# Fitting an antibody Fv to a DUF4177 protein

The starting design is an antibody Fv modelled against a DUF4177 domain-containing protein from a Chloroflexota bacterium.

Target: MRWEYRAVPLWPRLGNDADAMNDTGDVTGLLNALGADGWELVAVEWLEEADAPGGRVLTGFMKRPAG

Starting design: VH: QVQLQQPGAELVKPGASVKLSCKASGYTDDIHFMHWVKQRPGRGLEWIGRILVQIEKTAYNEKFKSKATLQVDKPSSTAYMQLSSLTSEDSAVYYCARQILTPSSTLQYWGQGTTLTVSS VL: QAVVTQESALTTSPGETVTLTCRSSTGAVTNKSYVNWVQEKPDHLFTGLIGGIRTRTPGVPARFSGSLIGDKAALTITGGQTEDEAIYFCALEYSKYAVFGGGTKLTVL

The two are predicted to dock like this:
């Protein structure tokens, strides 16, 4: 079985609204949209990212069958 | 590379509505915002709003909340902005700009703009 | 609503370093701010240069760098070239909206 992987930033969001990607509904909506395209959430981690505002990014690691 | 295709011009009458399109080509499965920006001569750029395409969540500049409605058609990779109750103040060039949801959140790709003329 | 202020015009020469600034009327631009720098060339050709504060869009030359200087965002062009003659906009993101600055016309002589 071959797997395709991707990393998806779940937070931080654009700074237009404090409730953007931190809203549970927004995270759920994004995961459901990715799920409709075959992606399964494998893990969630805070990653250090010096170029991100605040210096870290909450990241979802996703997989789906390749091919 | 992504390219954003906008109609070059639209001519409409005062009081009407118009729906401006922004079609993405060079498909990717990136998670992204589509932004809409107004440019009038001598007035710089005005941010109208954005839509997070994958979940269709919008945010608007308060000035434009009653004027603009942002939508997407995911199968055709086309974003839309509807402008209602048009007046001469709505005559401008309107751009779409794509911002991939990454830690950097750059506004990497821009359409060439649609010139909207509101004229009786 | 917030006003974002940029120099209206700056002049430089090929090979020189120039810095453009971007100030918020609501307070300091900080390391938690989202700042975008965008270049407009003739015929409404817009290109995103910098996102976040300092991250270059892929393909943007390394002579473009973003930073904070005091309480302002800054775009520095190190060793400017004649093709860098353009209008440069910054955009600052606030909690409920974003605002573009008025743009800086950079002339390279």
């Amino acid at each position: 079985m071959r797997w395709e992987y991707r990393a998806v930033p779940l937070w931080p969001r654009l700074g237009n609204d404090a409730d953007a990607m931190n809203d549970t509904g927004d995270v759920t909506g994004l995961l459901n949209a990715l799920g409709a395209d075959g992606w399964e959430l494998v893990a969630v981690e805070w990653l250090e990212e010096a170029d991100a505002p605040g210096g870290r990014v909450l990241t979802g690691f996703m997989k789906r069958p390749a091919g | 590379q992504v390219q954003l295709q906008q109609p070059g011009a639209e001519l409409v009458k005062p009081g009407a509505s118009v729906k401006l399109s922004c079609k993405a080509s060079g498909y990717t499965d990136d998670i992204h915002f589509m932004h809409w920006v107004k440019q009038r001569p001598g007035r710089g750029l005005e941010w109208i709003g954005r839509i997070l395409v994958q979940i269709e969540k919008t945010a608007y500049n308060e000035k434009f909340k009653s004027k603009a409605t942002l939508q997407v058609d995911k199968p055709s990779s086309t974003a839309y902005m509807q402008l209602s109750s048009l007046t001469s103040e709505d005559s401008a060039v309107y751009y779409c700009a794509r911002q991939i949801l990454t830690p950097s959140s750059t506004l990497q790709y821009w359409g060439q703009g649609t010139t909207l003329t509101v004229s009786s | 609503q917030a006003v974002v202020t940029q120099e209206s015009a700056l002049t430089t020469s090929p090979g020189e370093t120039v810095t453009l600034t971007c100030r918020s009327s609501t307070g300091a631009v900080t390391n938690k701010s989202y700042v975008n720098w965008v270049q407009e060339k003739p015929d409404h050709l817009f290109t995103g240069l910098i996102g976040g504060i300092r991250t270059r869009t892929p393909g943007v030359p390394a002579r473009f760098s973003g930073s904070l200087i005091g309480d302002k965002a800054a775009l520095t062009i190190t060793g400017g070239q004649t093709e860098d003659e353009a209008i440069y906009f910054c955009a600052l993101e606030y909690s409920k909206y974003a605002v573009f600055g008025g743009g800086t016309k950079l002339t390279v002589l």

Numbering runs sequentially along each chain, without an antibody scheme. Heavy Ile31 rests against target Val8, Leu30 and Leu34, and heavy Ile55 against target Asp26, Gly29 and Leu30. Heavy Lys57 forms a salt bridge with target Asp26, and the backbone of heavy Asp29 hydrogen-bonds to target Arg6. Light Asn31, Tyr34 and Arg54 meet the target loops around Arg13 and Pro53.

All structures and binding outcomes here are computed, with nothing measured at the bench. Each variant is made from and compared with the parent, the best design so far.

## 1. Heavy S105G

Problem: Would swapping the parent for heavy S105G improve predicted binding?

Solution: No, it is a lateral change, and the parent stays. Neither serine nor glycine at this CDR-H3 position holds a steady target contact. The pose shifts and heavy Leu101 meets target Pro12, with no net benefit.

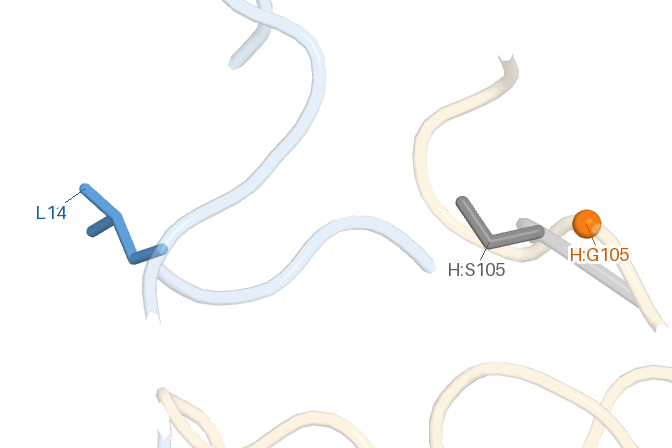
Heavy S105G near target Leu14, with the old side chain gray, the new one orange and target residues blue. Here and below, any dashes link polar atoms that lie close in one sampled model; the text counts only contacts that most of the models share.

## 2. Heavy D30F, light Y97T and A98R

Problem: After these replacements, does predicted binding go down?

Solution: Yes, it goes down. In CDR-H1, heavy Phe30 leans on target Arg6, which the aspartate only grazes, while heavy Asp29 loses its backbone hydrogen bond to that arginine. Neither light position, both in CDR-L3, steadily touches the target before or after. The lost bond may matter, but no replacement is isolated here.

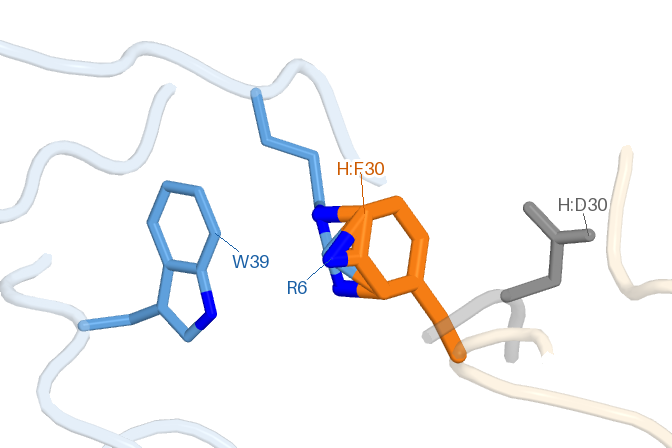
Heavy D30F with target Arg6 and Trp39.

## 3. Heavy I31W and I55Q, light E93M

Problem: Is this a variant we would regret ordering?

Solution: Probably; predicted binding gets far worse. The complex has no reliable pose, so its contacts cannot be read. Both parent isoleucines touch target Leu30, where a bulky tryptophan or polar glutamine may fit poorly. Light Glu93 has no steady contact in the parent, though its replacement could also contribute.

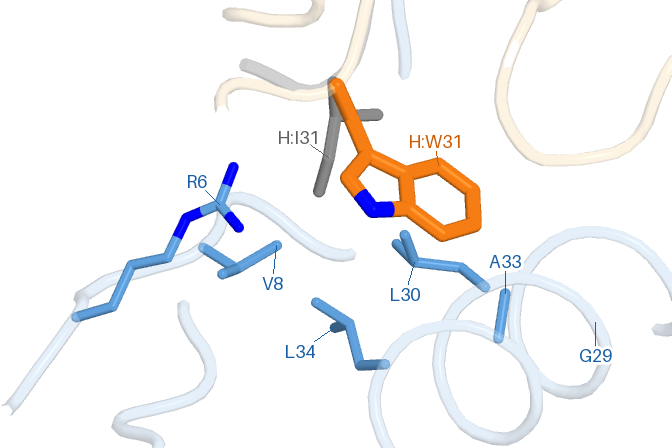
Heavy I31W with target Val8, Leu30, Ala33 and Leu34.

## 4. Heavy D29N, F33M and I55L

Problem: How does this variant compare with the parent in predicted affinity?

Solution: It falls short. Heavy Asn29 keeps the backbone bond to target Arg6 and removes a like charge near target Glu4, while heavy Met33 just brushes target Arg13. In a shifted pose, heavy Leu55 keeps target Gly29 and Leu30 but loses Asp26. Altered shape may outweigh any relief of repulsion.

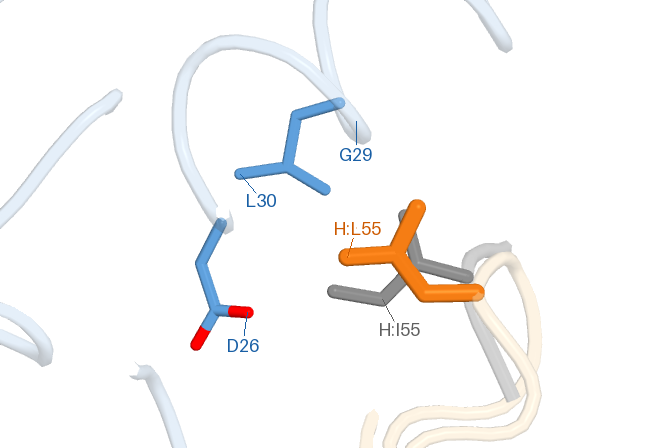
Heavy I55L with target Asp26, Gly29 and Leu30.

## 5. Heavy P103W, light N31T and A98P

Problem: Would adopting this variant improve our modelled hit?

Solution: No, it is a sideways step, and the parent stays. Heavy Trp103 in CDR-H3 adds target Asp51 and Ala52 to the proline's Glu49 and Val57, and light Arg54 gains a salt bridge to target Asp51. Light Thr31, however, lacks the asparagine's backbone bond to target Gly54, and light Pro98 makes no steady contact. Gains and losses may cancel.

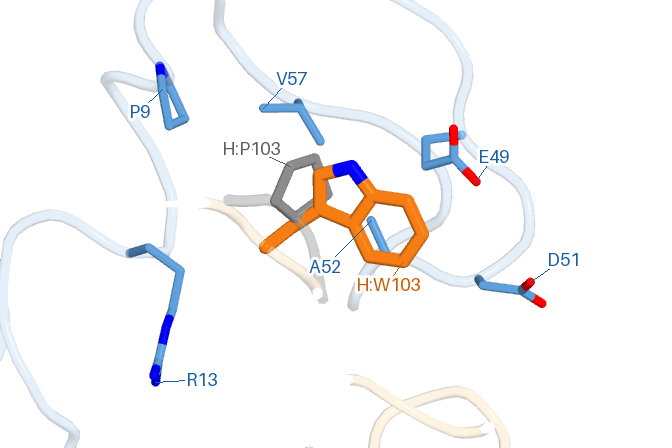
Heavy P103W with target Glu49, Asp51, Ala52 and Val57.

## 6. Heavy D30F

Problem: With heavy D30F alone, does computed binding drop?

Solution: Yes, it drops. The aspartate lies at the edge of target Arg6, while the phenylalanine now finds no steady partner. Both variants carrying this replacement fare worse, suggesting that an acid suits this spot near an arginine better than an aromatic ring.

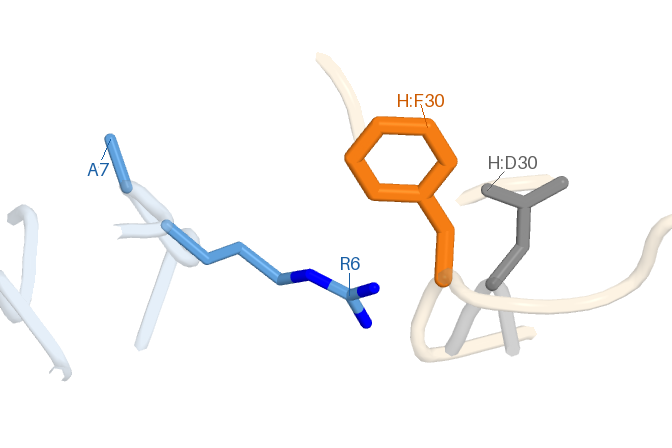
Heavy D30F with target Arg6 and Ala7.

## 7. Light S95M

Problem: Would we regret ordering light S95M?

Solution: No, it improves predicted binding and becomes the parent. The CDR-L3 serine only skims the target loop from Asn16 to Ala18, whereas methionine settles against target Asn16 and Asp19. Its longer, flexible side chain probably fills a gap, although heavy Lys57 loses its packing against target Asp26.

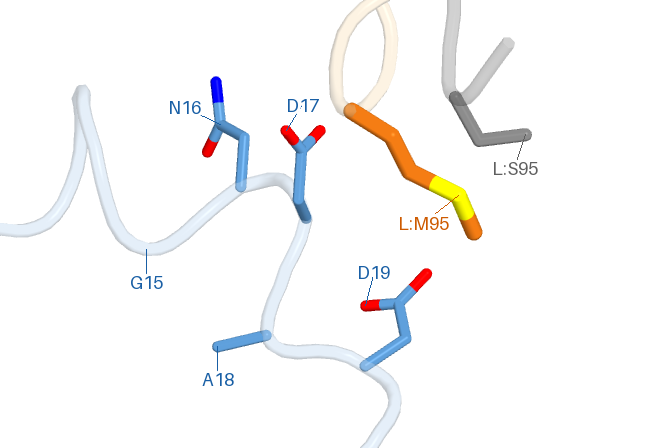
Light S95M with the target loop from Gly15 to Asp19.

## 8. Heavy H32S, F33Y and L101Y

Problem: How does this trio's expected affinity compare with the parent's?

Solution: It falls far short. In CDR-H3, heavy Leu101 touches target Pro9, Arg13 and Leu14, whereas tyrosine meets Pro9, Pro12 and Leu30 in a shifted pose. Heavy Tyr33 closes on target Arg13, but heavy Ser105 loses its hydrogen bond there. Heavy position 32 stays out of contact. The larger residue at heavy 101 may displace the loop, though it is not tested alone.

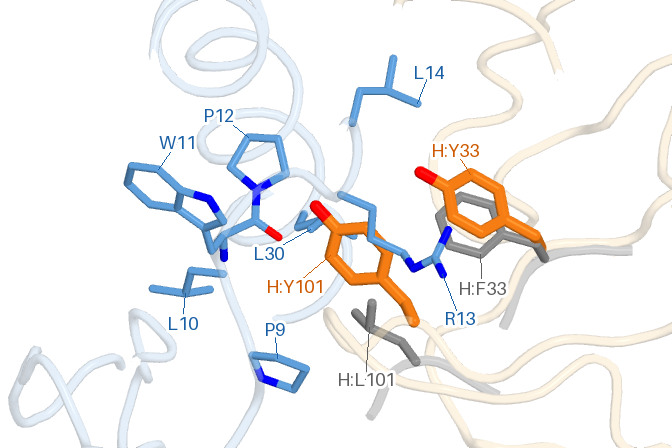
Heavy L101Y and F33Y with target Pro9, Pro12, Arg13, Leu14 and Leu30.

## 9. Heavy F33Y and T58P, light S33N

Problem: Would trading the parent for this variant improve predicted binding?

Solution: Yes, it is an improvement, and all three replacements carry forward. Their own contacts do not explain it: heavy Tyr33 grazes target Arg13 and Leu14 as phenylalanine does, and the other new residues have no steady partner. Elsewhere, heavy Leu52 and Lys57 settle against target Asp26 and light Asn31 bonds to the backbone of target Asp51, while heavy Ile31 leaves target Leu34.

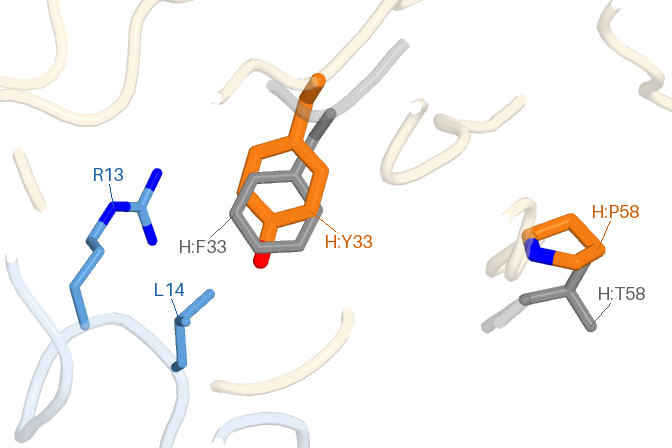
Heavy F33Y and T58P with target Arg13 and Leu14.

## 10. Heavy L52F and T102Y, light R54S

Problem: Does modelled binding go down after these replacements?

Solution: No, it goes up instead, giving a new parent. In CDR-H2, heavy Phe52 reaches target Leu14 and Leu30 as well as the leucine's partner, Asp26. In CDR-H3, heavy Tyr102 covers target strand residues Ala7, Pro9 and Thr59, where threonine has no steady contact. In CDR-L2, light Ser54 exchanges a salt bridge with target Asp51 for hydrogen bonds, joined by light Thr55. The rings plausibly bury more nonpolar surface, but the credit belongs to the set.

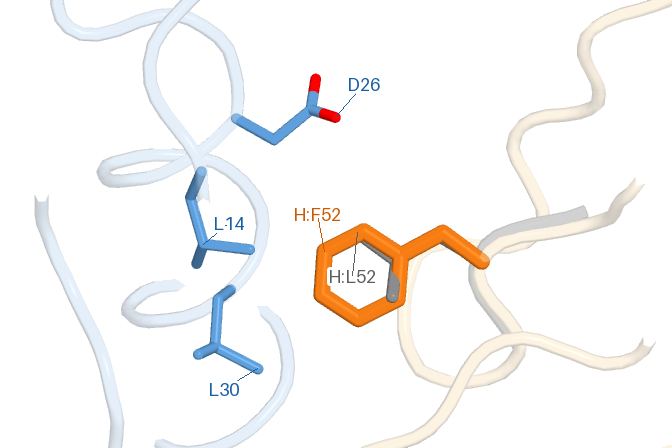
Heavy L52F with target Leu14, Asp26 and Leu30.

## 11. Light N31T

Problem: Is light N31T an order we would regret?

Solution: Not really; predicted binding is about the same, and the parent stays. Both residues at this CDR-L1 position lie against target Asp51, Ala52 and Pro53. Threonine gives up a hydrogen bond to the target Ala52 backbone, which therefore seems dispensable.

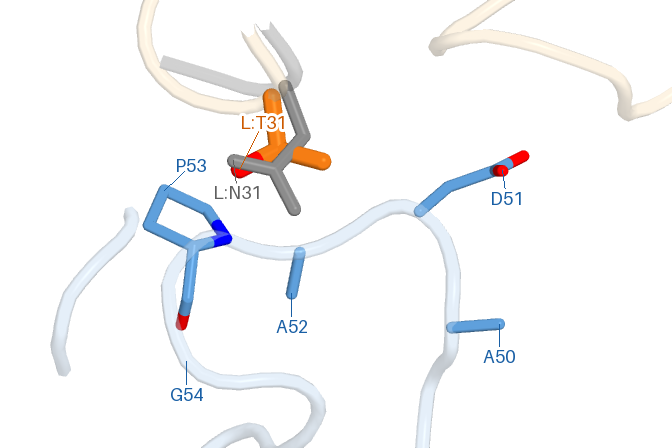
Light N31T with target Asp51, Ala52 and Pro53.

## 12. Heavy F52W, light G51S and E93N

Problem: Where does this variant stand against the parent in computed affinity?

Solution: Far below it. The pose shifts, and heavy Trp52 trades target Leu14 for Pro12. Light Asn93 in CDR-L3 bonds to the target Leu14 backbone, replacing the glutamate's salt bridge with target Arg13, and heavy Gln99 and Ser105 also release that arginine. Light framework position 51 grazes target Asp51 either way. Losing the arginine's partners is a likely cause, perhaps alongside an oversized ring.

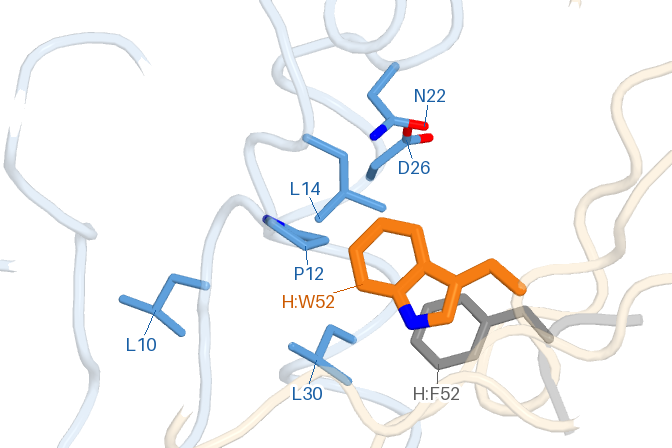
Heavy F52W with target Pro12, Leu14, Asp26 and Leu30.

## 13. Heavy Y33F and F52Y, light N31V

Problem: Would switching to this variant improve predicted binding?

Solution: No, it is a setback. Heavy Tyr52 leaves target Leu14, Asp26 and Leu30 for Pro12, perhaps because its hydroxyl suits that largely nonpolar patch poorly. Heavy Phe33 presses on target Arg13. Light Val31 keeps the asparagine's packing without its hydrogen bond, and light Lys32 loses target Ala18 and its salt bridge with Asp19. Any of these could contribute.

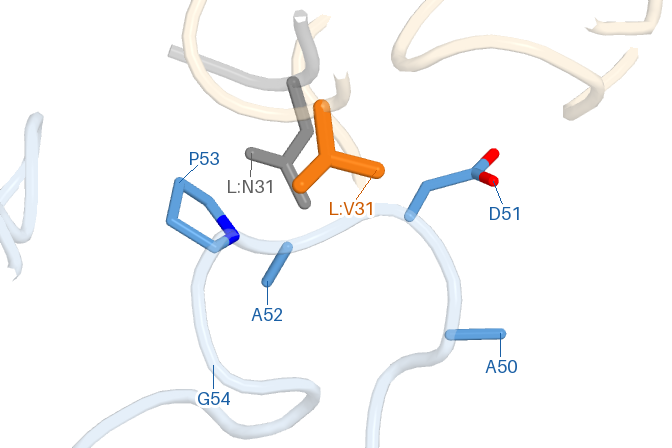
Light N31V with target Asp51, Ala52 and Pro53.

## 14. Heavy F52I

Problem: Does predicted binding fall after heavy F52I?

Solution: Yes, steeply. Isoleucine keeps target Asp26 but loses Leu14 and Leu30, and new contacts from heavy Tyr33 and Leu101 to target Arg13 do not compensate. This lone replacement isolates the phenylalanine's value, which probably lies in spanning the two target leucines.

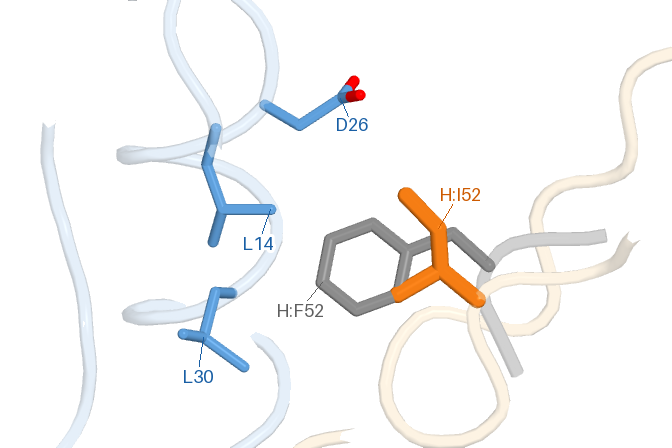
Heavy F52I with target Leu14, Asp26 and Leu30.

## 15. Heavy L101V, light Y34F and E93P

Problem: Would we be sorry to have ordered this variant?

Solution: Probably; modelled binding gets much worse. Light Pro93 touches target Gly15 and cannot make the glutamate's salt bridge to target Arg13. Light Phe34 moves from that arginine to target Leu14, which heavy Phe52 loses as the pose shifts. Heavy Val101 sits more firmly on target Pro9. Disengaging the arginine again looks costly, though the replacements cannot be separated.

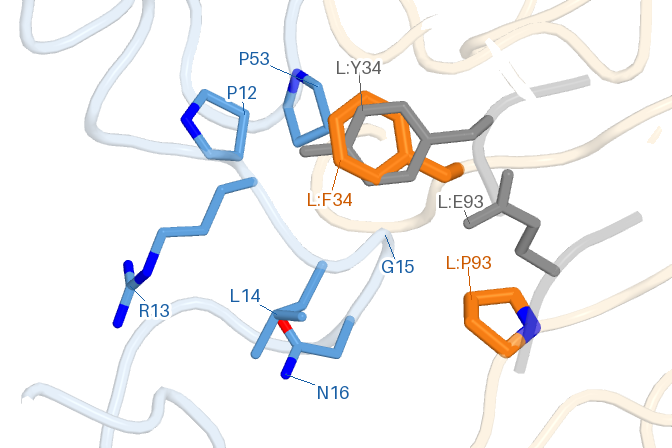
Light Y34F and E93P with target Arg13, Leu14, Gly15 and Pro53.

## 16. Heavy Q99K

Problem: How does heavy Q99K compare with the parent in predicted affinity?

Solution: It trails by a wide margin. The CDR-H3 glutamine hydrogen-bonds to target Arg13, while lysine holds no steady contact. The pose shifts, parting heavy Phe52 from target Leu14 and heavy Tyr102 from target Ala7. A positive charge in place of a hydrogen-bond acceptor probably repels the arginine.

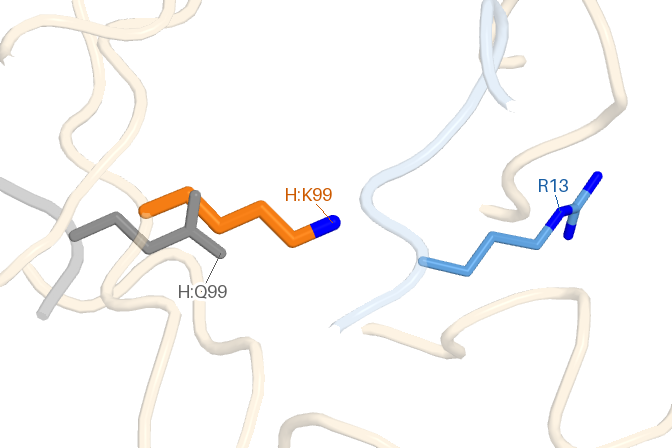
Heavy Q99K with target Arg13.

## 17. Heavy Y102T and S105G, light M95S

Problem: Would replacing the parent with this variant improve computed binding?

Solution: No, it is a step back. Heavy Thr102 gives up the tyrosine's strand contacts for a backbone bond to target Arg13, while heavy Gly105 loses the serine's bond to that arginine. Light Ser95 exchanges packing against target Asp17 for a backbone bond to target Met21. Salt bridges to target Arg6 and Asp19 also vanish. The smaller side chains seem to lose more than the new contacts recover.

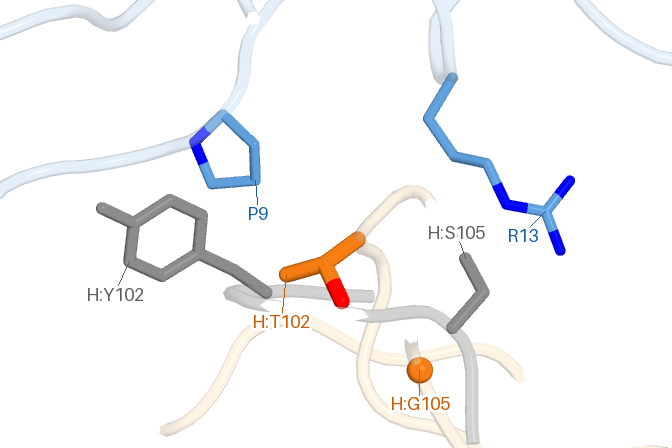
Heavy Y102T and S105G with target Pro9 and Arg13, the old binder laid onto the new pose.

## What this target wants from a binder

The best design is variant 10, predicted to bind far better than the start, with a confidently modelled interface. It carries heavy F33Y, L52F, T58P and T102Y, and light S33N, R54S and S95M.

Final design: VH: QVQLQQPGAELVKPGASVKLSCKASGYTDDIHYMHWVKQRPGRGLEWIGRIFVQIEKPAYNEKFKSKATLQVDKPSSTAYMQLSSLTSEDSAVYYCARQILYPSSTLQYWGQGTTLTVSS VL: QAVVTQESALTTSPGETVTLTCRSSTGAVTNKNYVNWVQEKPDHLFTGLIGGISTRTPGVPARFSGSLIGDKAALTITGGQTEDEAIYFCALEYMKYAVFGGGTKLTVL

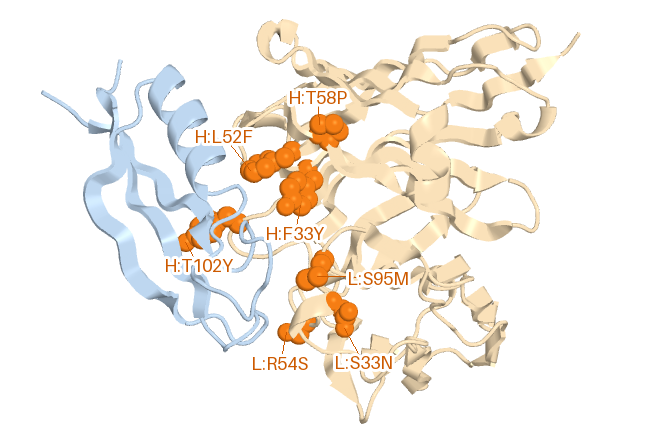
The whole final complex, target pale blue and binder pale orange, with side chains that differ from the start as orange spheres.

The predictions favor well-sized nonpolar side chains around target Leu30: phenylalanine at heavy 52 and, less certainly, isoleucines at heavy 31 and 55. They favor methionine at light 95 against the target's Asn16 to Asp19 loop, and aspartate at heavy 30 near target Arg6. Heavy Tyr102 on the target strands and light Ser54 at target Asp51 have support only in combination with other replacements.

Around target Arg13, they favor an acid and neutral hydrogen-bonding partners: light Glu93, heavy Gln99 and heavy Ser105, of which the serine is dispensable in the starting design. They argue against lysine at heavy 99 and isoleucine at heavy 52. On the weaker evidence of combined replacements, they also argue against removing the acid at light 93 or enlarging the ring at heavy 52.